The target is actin-depolymerizing factor 1 from Petunia hybrida, a small protein of the family that promotes actin filament turnover. The site considered here spans helices, strands and their connecting loops, and is rich in both acidic and basic side chains.

Target sequence: MANAASGMAVHDDCKLRFLELKAKRTHRFIVYKIEEKQKQVVVEKIGEPTESYEDFAASLPENECRYAVYDFDFVTAENCQKSRIFFIAWCPDTARVRSKMIYASSKDRFKRELDGIQVELQACDPTEMGLDVIQSRAN

The binder is an antibody Fv, made of a heavy and a light variable domain. Starting design: VH: QVQLVQSGAEVKKPGASVKVSCKASGYNFTLYNMHWVRQAPGQGLEWMGRIIVPRGNTKYAPRLQDRVTMTRDTSTSTVYMELSSLRSEDTAVYYCARGPSSLRDYWGQGTTVTVSS VL: DVVMTQSPLSLPVTLGQPASISCKSSQSLSELLPGPPLNWFQQRPGQSPRRLIYWGSNRVSGVPDRFSGSGSGTDFTLKISRVEAEDVGVYYCMQEFDQPLTFGQGTRLEIK

Folding the sequences together gives this model.
Amino acid sequence: MANAASGMAVHDDCKLRFLELKAKRTHRFIVYKIEEKQKQVVVEKIGEPTESYEDFAASLPENECRYAVYDFDFVTAENCQKSRIFFIAWCPDTARVRSKMIYASSKDRFKRELDGIQVELQACDPTEMGLDVIQSRAN
Amino acid sequence: QVQLVQSGAEVKKPGASVKVSCKASGYNFTLYNMHWVRQAPGQGLEWMGRIIVPRGNTKYAPRLQDRVTMTRDTSTSTVYMELSSLRSEDTAVYYCARGPSSLRDYWGQGTTVTVSS
Amino acid sequence: DVVMTQSPLSLPVTLGQPASISCKSSQSLSELLPGPPLNWFQQRPGQSPRRLIYWGSNRVSGVPDRFSGSGSGTDFTLKISRVEAEDVGVYYCMQEFDQPLTFGQGTRLEIK
């Protein structure tokens, strides 16, 4: 268990699955959820490498907060294949205020457990994490 | 241990529907997608579709899109595949398979569906 | 749909000899992943399929090292360096490049 300075522990699977995504690139994305009663962050969903961005967006609840990491592959103008690991804080306006506060206050501590995040996005609706936003931030 | 246990064999008339269940155990049910694959007698494998477990999002093979429905019940860790308007060519063994995210996938034991007049 | 074409469809092999199975895709399998999204499955008589190879060449844990996968673009190969009696069954390639996921027709491996 990670330290509880923010009140939320980090389940061991969170780092394990992130390391698999980072080192082995076996996951397109990971969705994380805070379990408020257990006061911990857990893995909720792992994305298969062939899942689309649309499948990823559909993995996020319309009215609840989540964290996610997304392994974005692209080709540069020089035809070099590259990737960027995004951390996405999904906090829709329709989410409960207490949930939004918990996710905001836990974010930096949780991110520190995930060594190798290259880009961070905060999103309150799907357009703030659209493929065009991801593409513009990857370059 | 990861297990996928499917419902038993079914015999159906043409035009009927069949609903096959796949109960998962030994892992966190919401983490991985569930795929359905069928195999007609003496034939190869055909991907039917998949369901994303947390919210039930589906994608189906275009050939079957009008007739197949996949659902899940997270309280029982069970996925269902329903195929309607059955024809004799739907006679097959139907498998559920947990989608790959690591080094090993898992398959159910298969459910034989026979469609005969 | 991406069409996967296997050859041969029937492969009789003498025990201890090598076997090679070809799989061709109707379009190039893009490699934005660590390898091509091409899998090989084995189905022993009366059993469910099991995955042997993922991403073109990576062996699933527990699969004997006599199995190897290779290839890129549209041409892929599964090799068995020394066929054993337990290798009897049908072998399928499968692409995960685009949905619907599609399998080759299968190659039946038999001992002569």

Binder residues carry the prefix H: or L: for the heavy or light chain, and target residues have no prefix. Numbering runs sequentially along each chain rather than following an antibody scheme. All structures and outcomes here come from comparing computed models of the complex, and none is measured.

Each candidate is built on the template, meaning the best design so far, and is compared with it. The first template is the starting design, which cannot be placed on the target with confidence.

The first candidate combines H:R55L in CDR-H2 with L:W55D in CDR-L2. Versus the template, this variant is predicted to be the weaker binder. One edit trades a positive charge for a hydrophobic side chain, and the other trades a large aromatic ring for an acid. Neither design has a reliable pose, so no contact can explain the loss, and both edits are dropped.

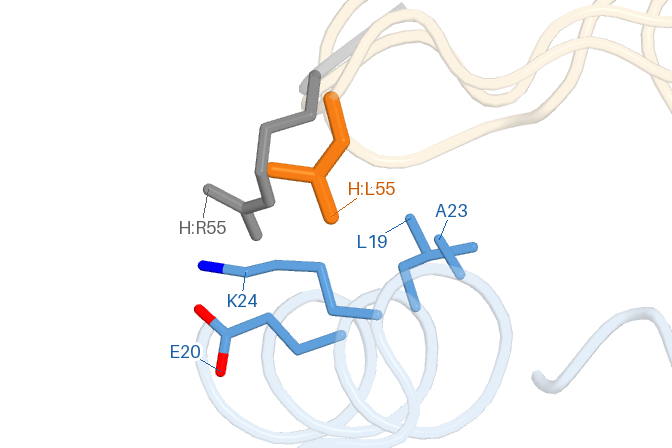
H:R55L near target L19, E20, A23 and K24, with the old binder laid onto the new pose, the old side chain in gray, the new one in orange and target residues in blue. Each close-up shows one of several predicted models, with close polar atoms joined by dashes; the text goes by what most predictions agree on, which may be fewer bonds.

The next edit is L:E96S in CDR-L3. The variant's predicted affinity for the target decreases. Serine shortens the side chain and removes its negative charge, but the binding geometry remains uncertain, so the glutamate stays without any known partner.

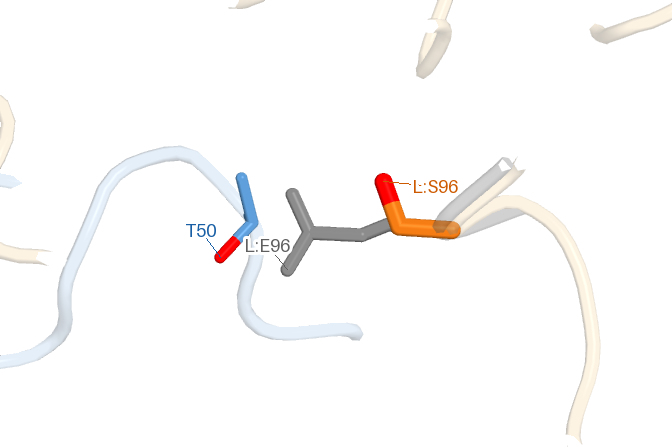
L:E96S near target T50, with the old binder overlaid on the new pose.

Together, H:Y32Q and H:N33F in CDR-H1 are expected to impair binding. In effect, an aromatic ring and an amide swap places along the loop. With no trustworthy pose and two simultaneous changes, the loss cannot be assigned to either, and the template stands.

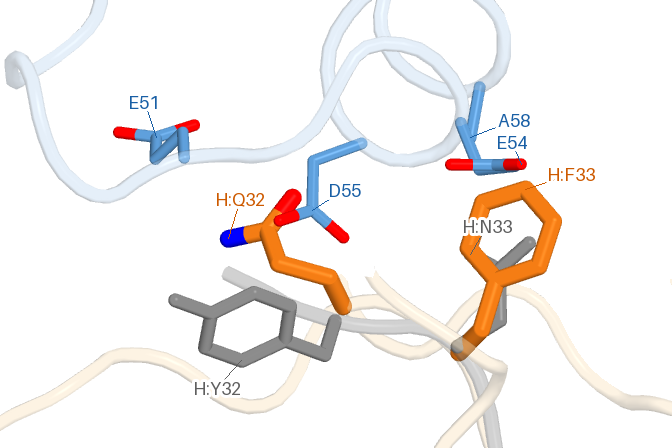
H:Y32Q and H:N33F near target E51, E54, D55 and A58, with the old binder overlaid on the new pose.

Another candidate pairs H:R55A with H:N57M in CDR-H2. It is modelled as a weaker binder than the template. Both edits replace side chains that readily form hydrogen bonds with nonpolar ones, though the models are too uncertain to show whether any such bond is lost. Neither is kept.

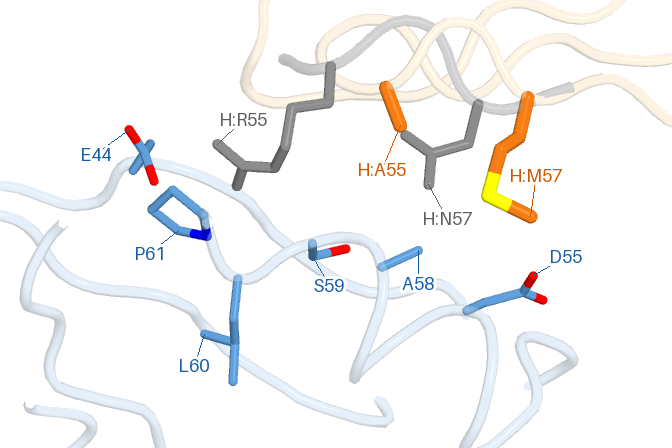
H:R55A and H:N57M with target E44, D55 and A58 through P61.

With H:N33S alone, computed affinity falls. Serine keeps this CDR-H1 position polar but has less reach than asparagine. Even a mild substitution can therefore cost something, although without a settled pose the cause is unknown. Asparagine remains.

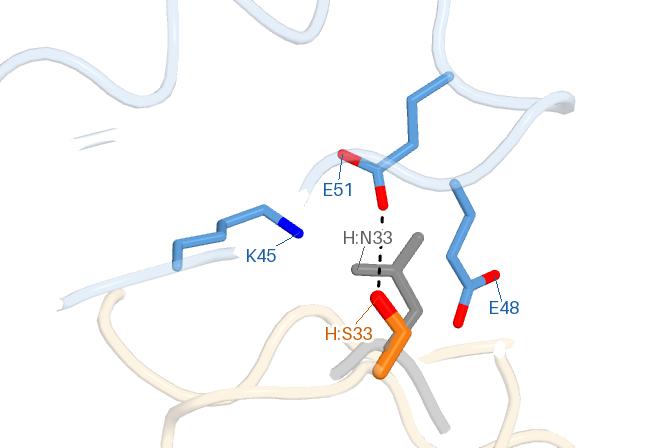
H:N33S with target K45, E48 and E51.

H:T30R, also in CDR-H1, is predicted to weaken binding. It puts a long, positively charged side chain in place of a short, neutral one. Acidic residues on the target do not guarantee that an added arginine helps: the binder's placement is still unresolved, and the edit is discarded.

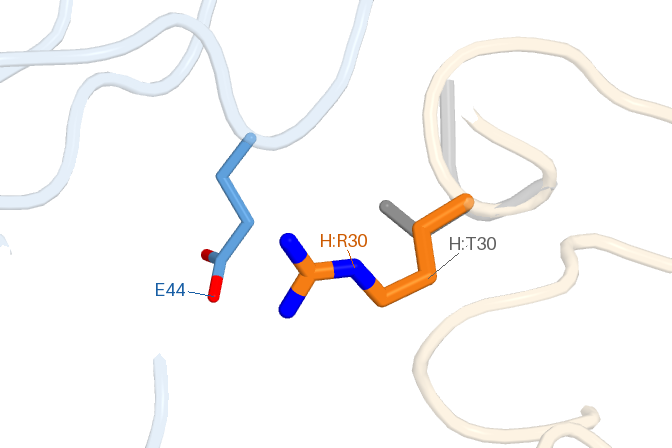
H:T30R with target E44.

Back in CDR-L3, the L:E96V variant is predicted to bind less well than the template. A small polar residue and a branched hydrophobic one have now both fared worse than glutamate. Its charge or length may matter, but there are no dependable contacts to test that idea, and the template is unchanged.

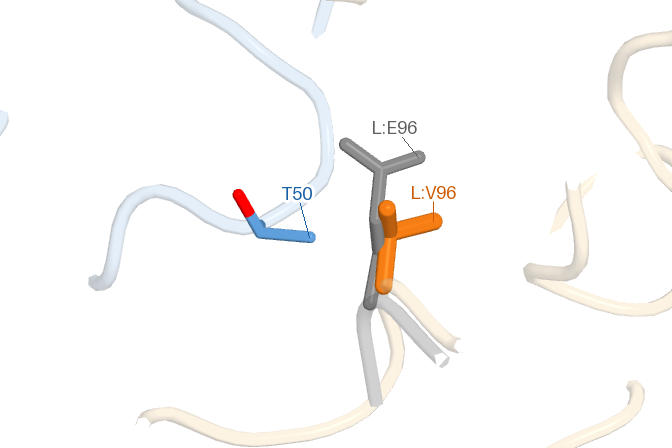
L:E96V with target T50.

With H:Y32E in CDR-H1, modelled affinity probably decreases, though this result is less certain. An acid replaces the aromatic ring, and again no clear pose emerges to explain the effect. Tyrosine is retained.

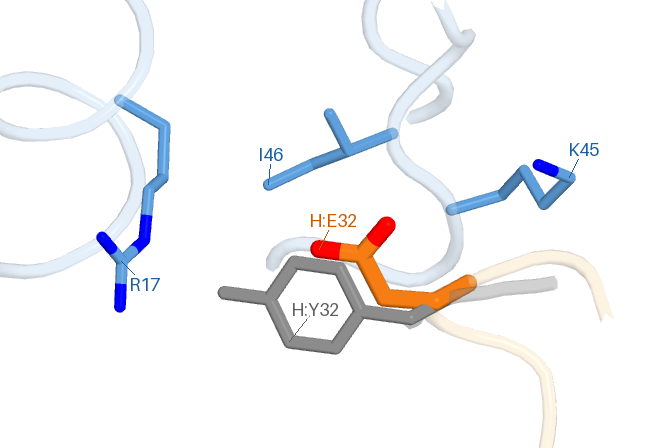
H:Y32E with target R17, K45 and I46.

H:P54L in CDR-H2 is predicted to improve binding greatly. The complex now has a well-defined pose, in which H:L54 rests against E44 and K45 on a target strand. Although these residues end in charges, their hydrocarbon stems offer a surface for leucine to cover. Removing proline also frees the loop's backbone, so the gain may come from packing, loop shape or both. This candidate becomes the template.

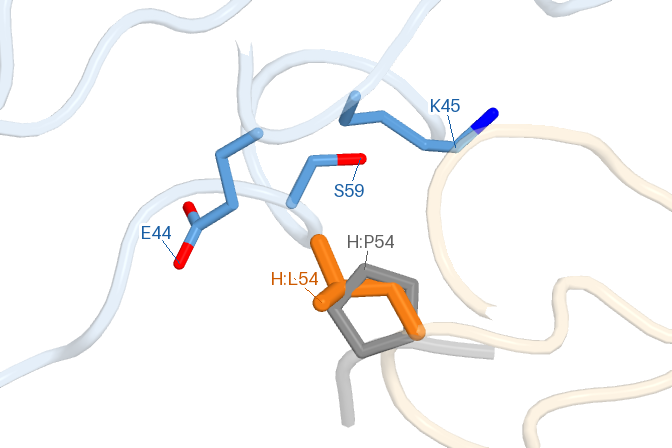
H:P54L with target E44, K45 and S59.

The next candidate combines H:R55S in CDR-H2 with H:S102G in CDR-H3. Versus the template, it is predicted to be about an equally good binder. H:R55 hydrogen-bonds to the backbone of S59 and lies against P61, but it also sits near the positive charge of R66. Serine gives up all of this and only grazes A58.

Meanwhile, glycine loses the hydrogen bond and packing that H:S102 makes with T26. H:L103 settles against E20, K24 and T26, while the light chain loses contacts with K82 and T26. Gains and losses appear to cancel, and neither edit is carried forward.

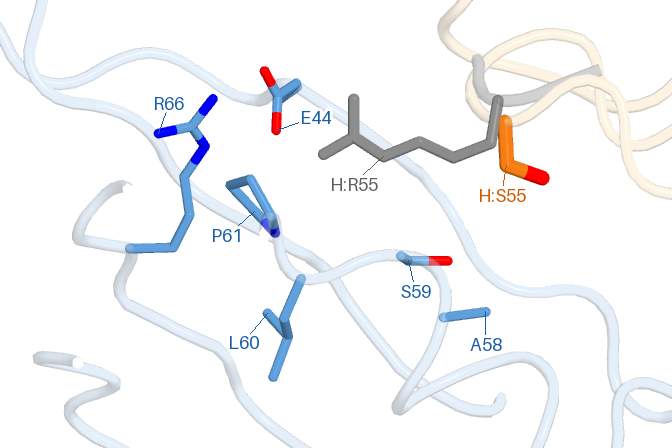
H:R55S with target E44, A58 through P61, and R66.

With L:L32F in CDR-L1, predicted affinity is maintained. Leucine only brushes R28, D73 and Q81, whereas the larger ring lies against D73, F74, V75 and Q81. New polar contacts appear elsewhere, including a salt bridge from H:K59 to D55, although L:L33 leaves K82. The richer contacts do not explain the flat result, a reminder that touching more of the target need not make a better design. Leucine stays.

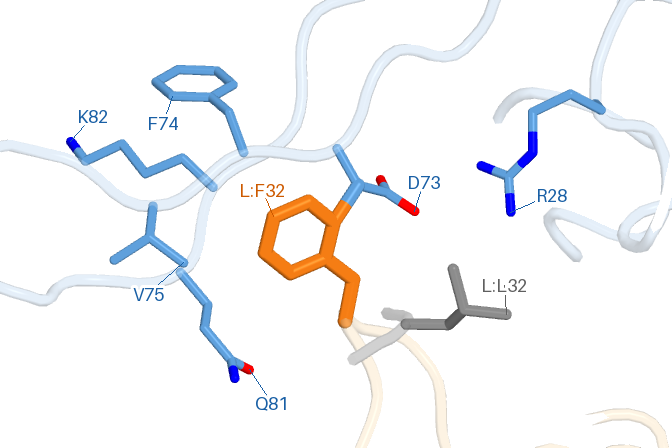
L:L32F with target R28, D73, F74, V75, Q81 and K82.

L:E31R, a charge reversal in CDR-L1, is expected to improve binding. Glutamate makes only glancing contact with Q81, and arginine ends up near R28, which on its own should be unfavorable. Across the interface, H:R55 moves its hydrogen bond from the backbone of S59 to that of A58, leaving both P61 and the like-charged R66. Relief of that repulsion might contribute, but the local contacts do not account for the gain. The edit joins the template.

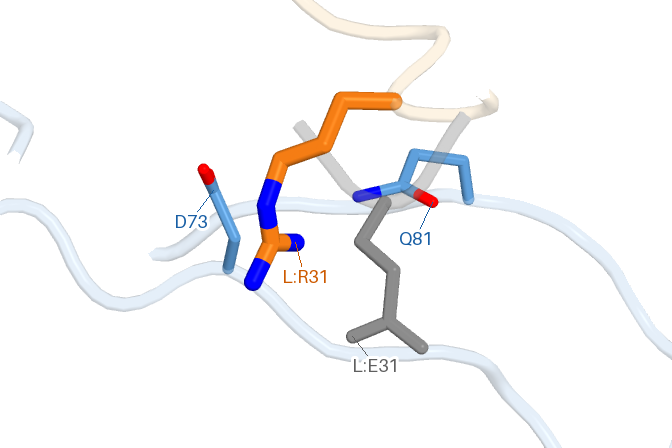
L:E31R with target D73 and Q81.

Next come H:I52S in CDR-H2 and H:P100A in CDR-H3. Versus the template, this variant is modelled as the stronger binder. Isoleucine lies against the acidic E51 and D55, while the smaller serine just reaches K45. Proline rests on E48, while alanine hydrogen-bonds to it through the binder's backbone. H:R55 also trades A58 for its earlier contacts with S59 and P61 and gains a salt bridge with E44.

Proline has no backbone NH, so replacing it supplies a donor well suited to a carboxylate. Withdrawing a hydrophobic group from two acids may help too. Both explanations are plausible, neither edit is tested alone, and both are carried forward.

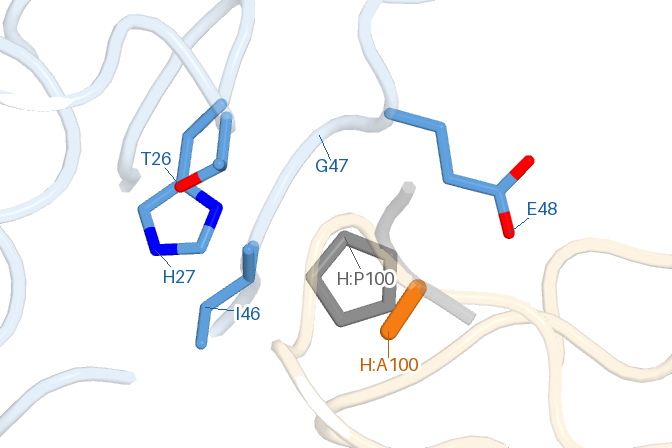
H:P100A with target T26, H27, I46, G47 and E48.

With H:Y32D in CDR-H1 and H:R55L in CDR-H2, computed affinity decreases. Tyrosine covers the hydrophobic I46, whereas aspartate finds no lasting partner. Leucine keeps arginine's packing against S59, L60 and P61 and avoids the repulsion from R66, but cannot form the E44 salt bridge or the S59 hydrogen bond.

The pose shifts as well: H:T30 and H:S101 gain contacts, while H:L31 loses its packing against V43 and E44, and H:H35 against E48. Every candidate that replaces H:Y32 has trended downward, which suggests the ring matters, but H:R55L may share the blame. Both edits are dropped.

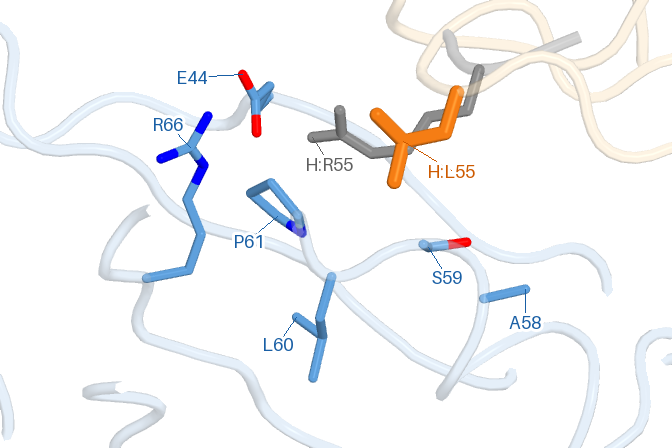
H:R55L with target E44, A58 through P61, and R66.

L:W55E in CDR-L2 is predicted to make little difference to binding. Tryptophan lies against P49, while glutamate only skims K24, R25 and T26, forming no salt bridge despite its basic neighbors. Elsewhere, the backbone of L:L33 gains a hydrogen bond to R25 and L:R31 moves clear of R28, but H:R55 loses its salt bridge with E44. These changes may offset one another, and the template keeps tryptophan.

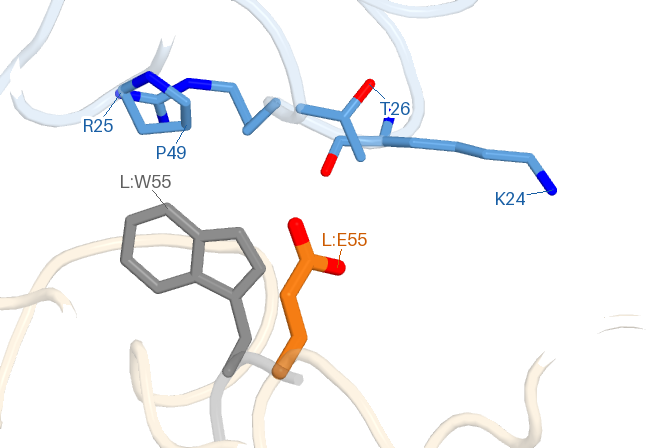
L:W55E with target K24, R25, T26 and P49.

Another candidate introduces two aromatic residues, H:S101Y in CDR-H3 and L:P34W in CDR-L1. It is predicted to be a weaker binder than the template. Serine touches T26, while tyrosine hydrogen-bonds to R17 and lies against R17, E20, H27 and I46. Tryptophan contacts R25, as proline already does.

Among other changes, H:R55 loses its E44 salt bridge and switches its hydrogen bond from S59 to A58. The added bulk may disturb the wider fit, but the contacts do not establish this or single out either edit. Neither is kept.

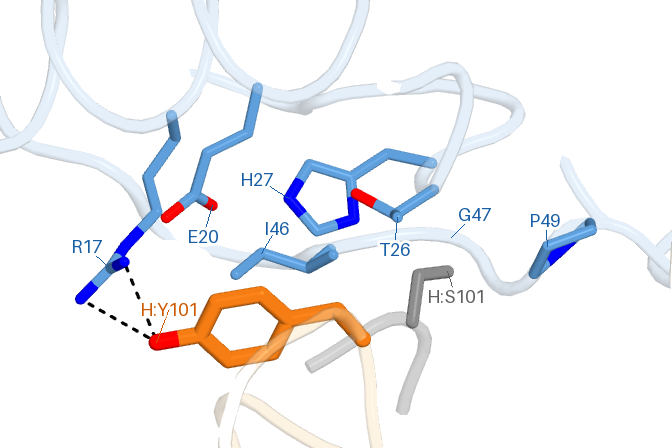
H:S101Y with target R17, E20, T26, H27 and I46.

With L:G35T in CDR-L1 and L:Q99E in CDR-L3, predicted affinity increases slightly. Neither glycine nor threonine makes a persistent contact with the target. Glutamine scarcely reaches T50, whereas glutamate packs against it and accepts a hydrogen bond, at the price of approaching the acidic D55.

Elsewhere, H:N57 gains a hydrogen bond to D55, L:Y54 gains one to K24, and L:W55 meets R25, while H:R55 loses its E44 salt bridge. The T50 bond is a plausible source of the small gain, though threonine could act indirectly through loop shape. Both edits enter the template.

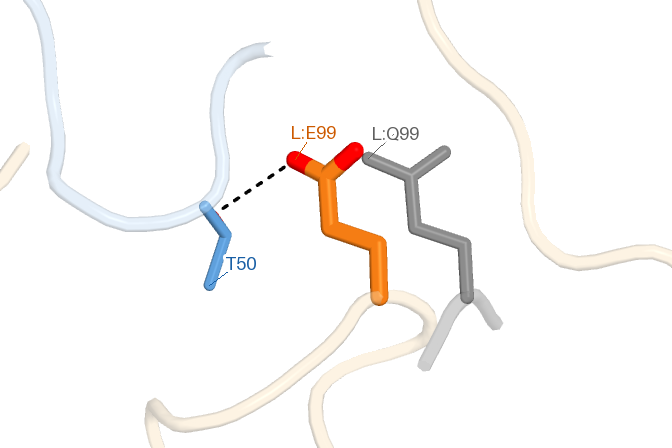
L:Q99E with target T50.

H:L31I in CDR-H1, together with L:L33G in CDR-L1, is expected to leave binding about the same. H:L31 lies along V43, E44, K45 and I46, while isoleucine packs against only V43 and I46. The backbone-to-backbone hydrogen bond with I46 survives, which may explain the tolerance. L:L33 hardly touches R25, and glycine does likewise. Gains elsewhere, including a salt bridge from H:R50 to E51, come with losses, including the hydrogen bond from H:Y32 to R17. The template stands.

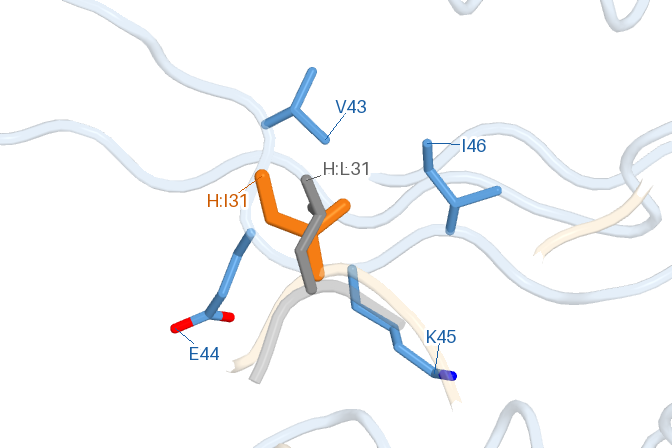
H:L31I with target V43, E44, K45 and I46.

The best design overall therefore carries H:I52S, H:P54L, H:P100A, L:E31R, L:G35T and L:Q99E. It is predicted to bind far better than the starting design, and its interface is modelled with confidence.

Final design: VH: QVQLVQSGAEVKKPGASVKVSCKASGYNFTLYNMHWVRQAPGQGLEWMGRISVLRGNTKYAPRLQDRVTMTRDTSTSTVYMELSSLRSEDTAVYYCARGASSLRDYWGQGTTVTVSS VL: DVVMTQSPLSLPVTLGQPASISCKSSQSLSRLLPTPPLNWFQQRPGQSPRRLIYWGSNRVSGVPDRFSGSGSGTDFTLKISRVEAEDVGVYYCMQEFDEPLTFGQGTRLEIK

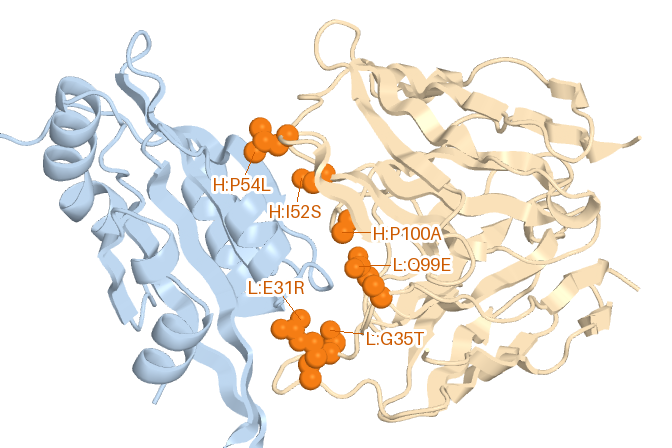
The whole final complex, with the target in pale blue, the binder in pale orange and side chains that differ from the start as orange spheres.

For this target, the predictions favor a heavy chain that covers the V43 to I46 strand with hydrophobic side chains. Leucine at H:54, the one edit to give a large gain, covers E44 and K45. H:31 appears to accept leucine or isoleucine while its backbone bonds to I46, and tyrosine at H:32 covers I46 and bonds to R17.

Beside this patch, the models favor polar partners for the target's acids. H:H35 and the backbone of H:A100 bond to E48, H:N33 links E51 and K45, and H:R50 and H:N57 engage D55. A small polar residue at H:52 and alanine at H:100 are favored as a pair. H:R55 reaches S59 and P61, but its contacts vary, and one candidate replaces it without a net cost.

On the light chain, arginine is preferred to glutamate at L:31, where the final model shows a salt bridge with D73. L:L32 covers Q81 and K82, while L:P34, L:Y54 and L:W55 meet the K24 to T26 stretch. Glutamate at L:99 bonds to T50 and is slightly favored in company with L:T35.

The predictions argue against proline at H:54, acids at H:32, and bulky aromatics at H:101 and L:34 together. On the starting design they also disfavor arginine at H:30, serine at H:33, and serine or valine at L:96. Enlarging a side chain merely to add contacts brings no dependable predicted gain, so each edit is best judged by its effect on the whole interface.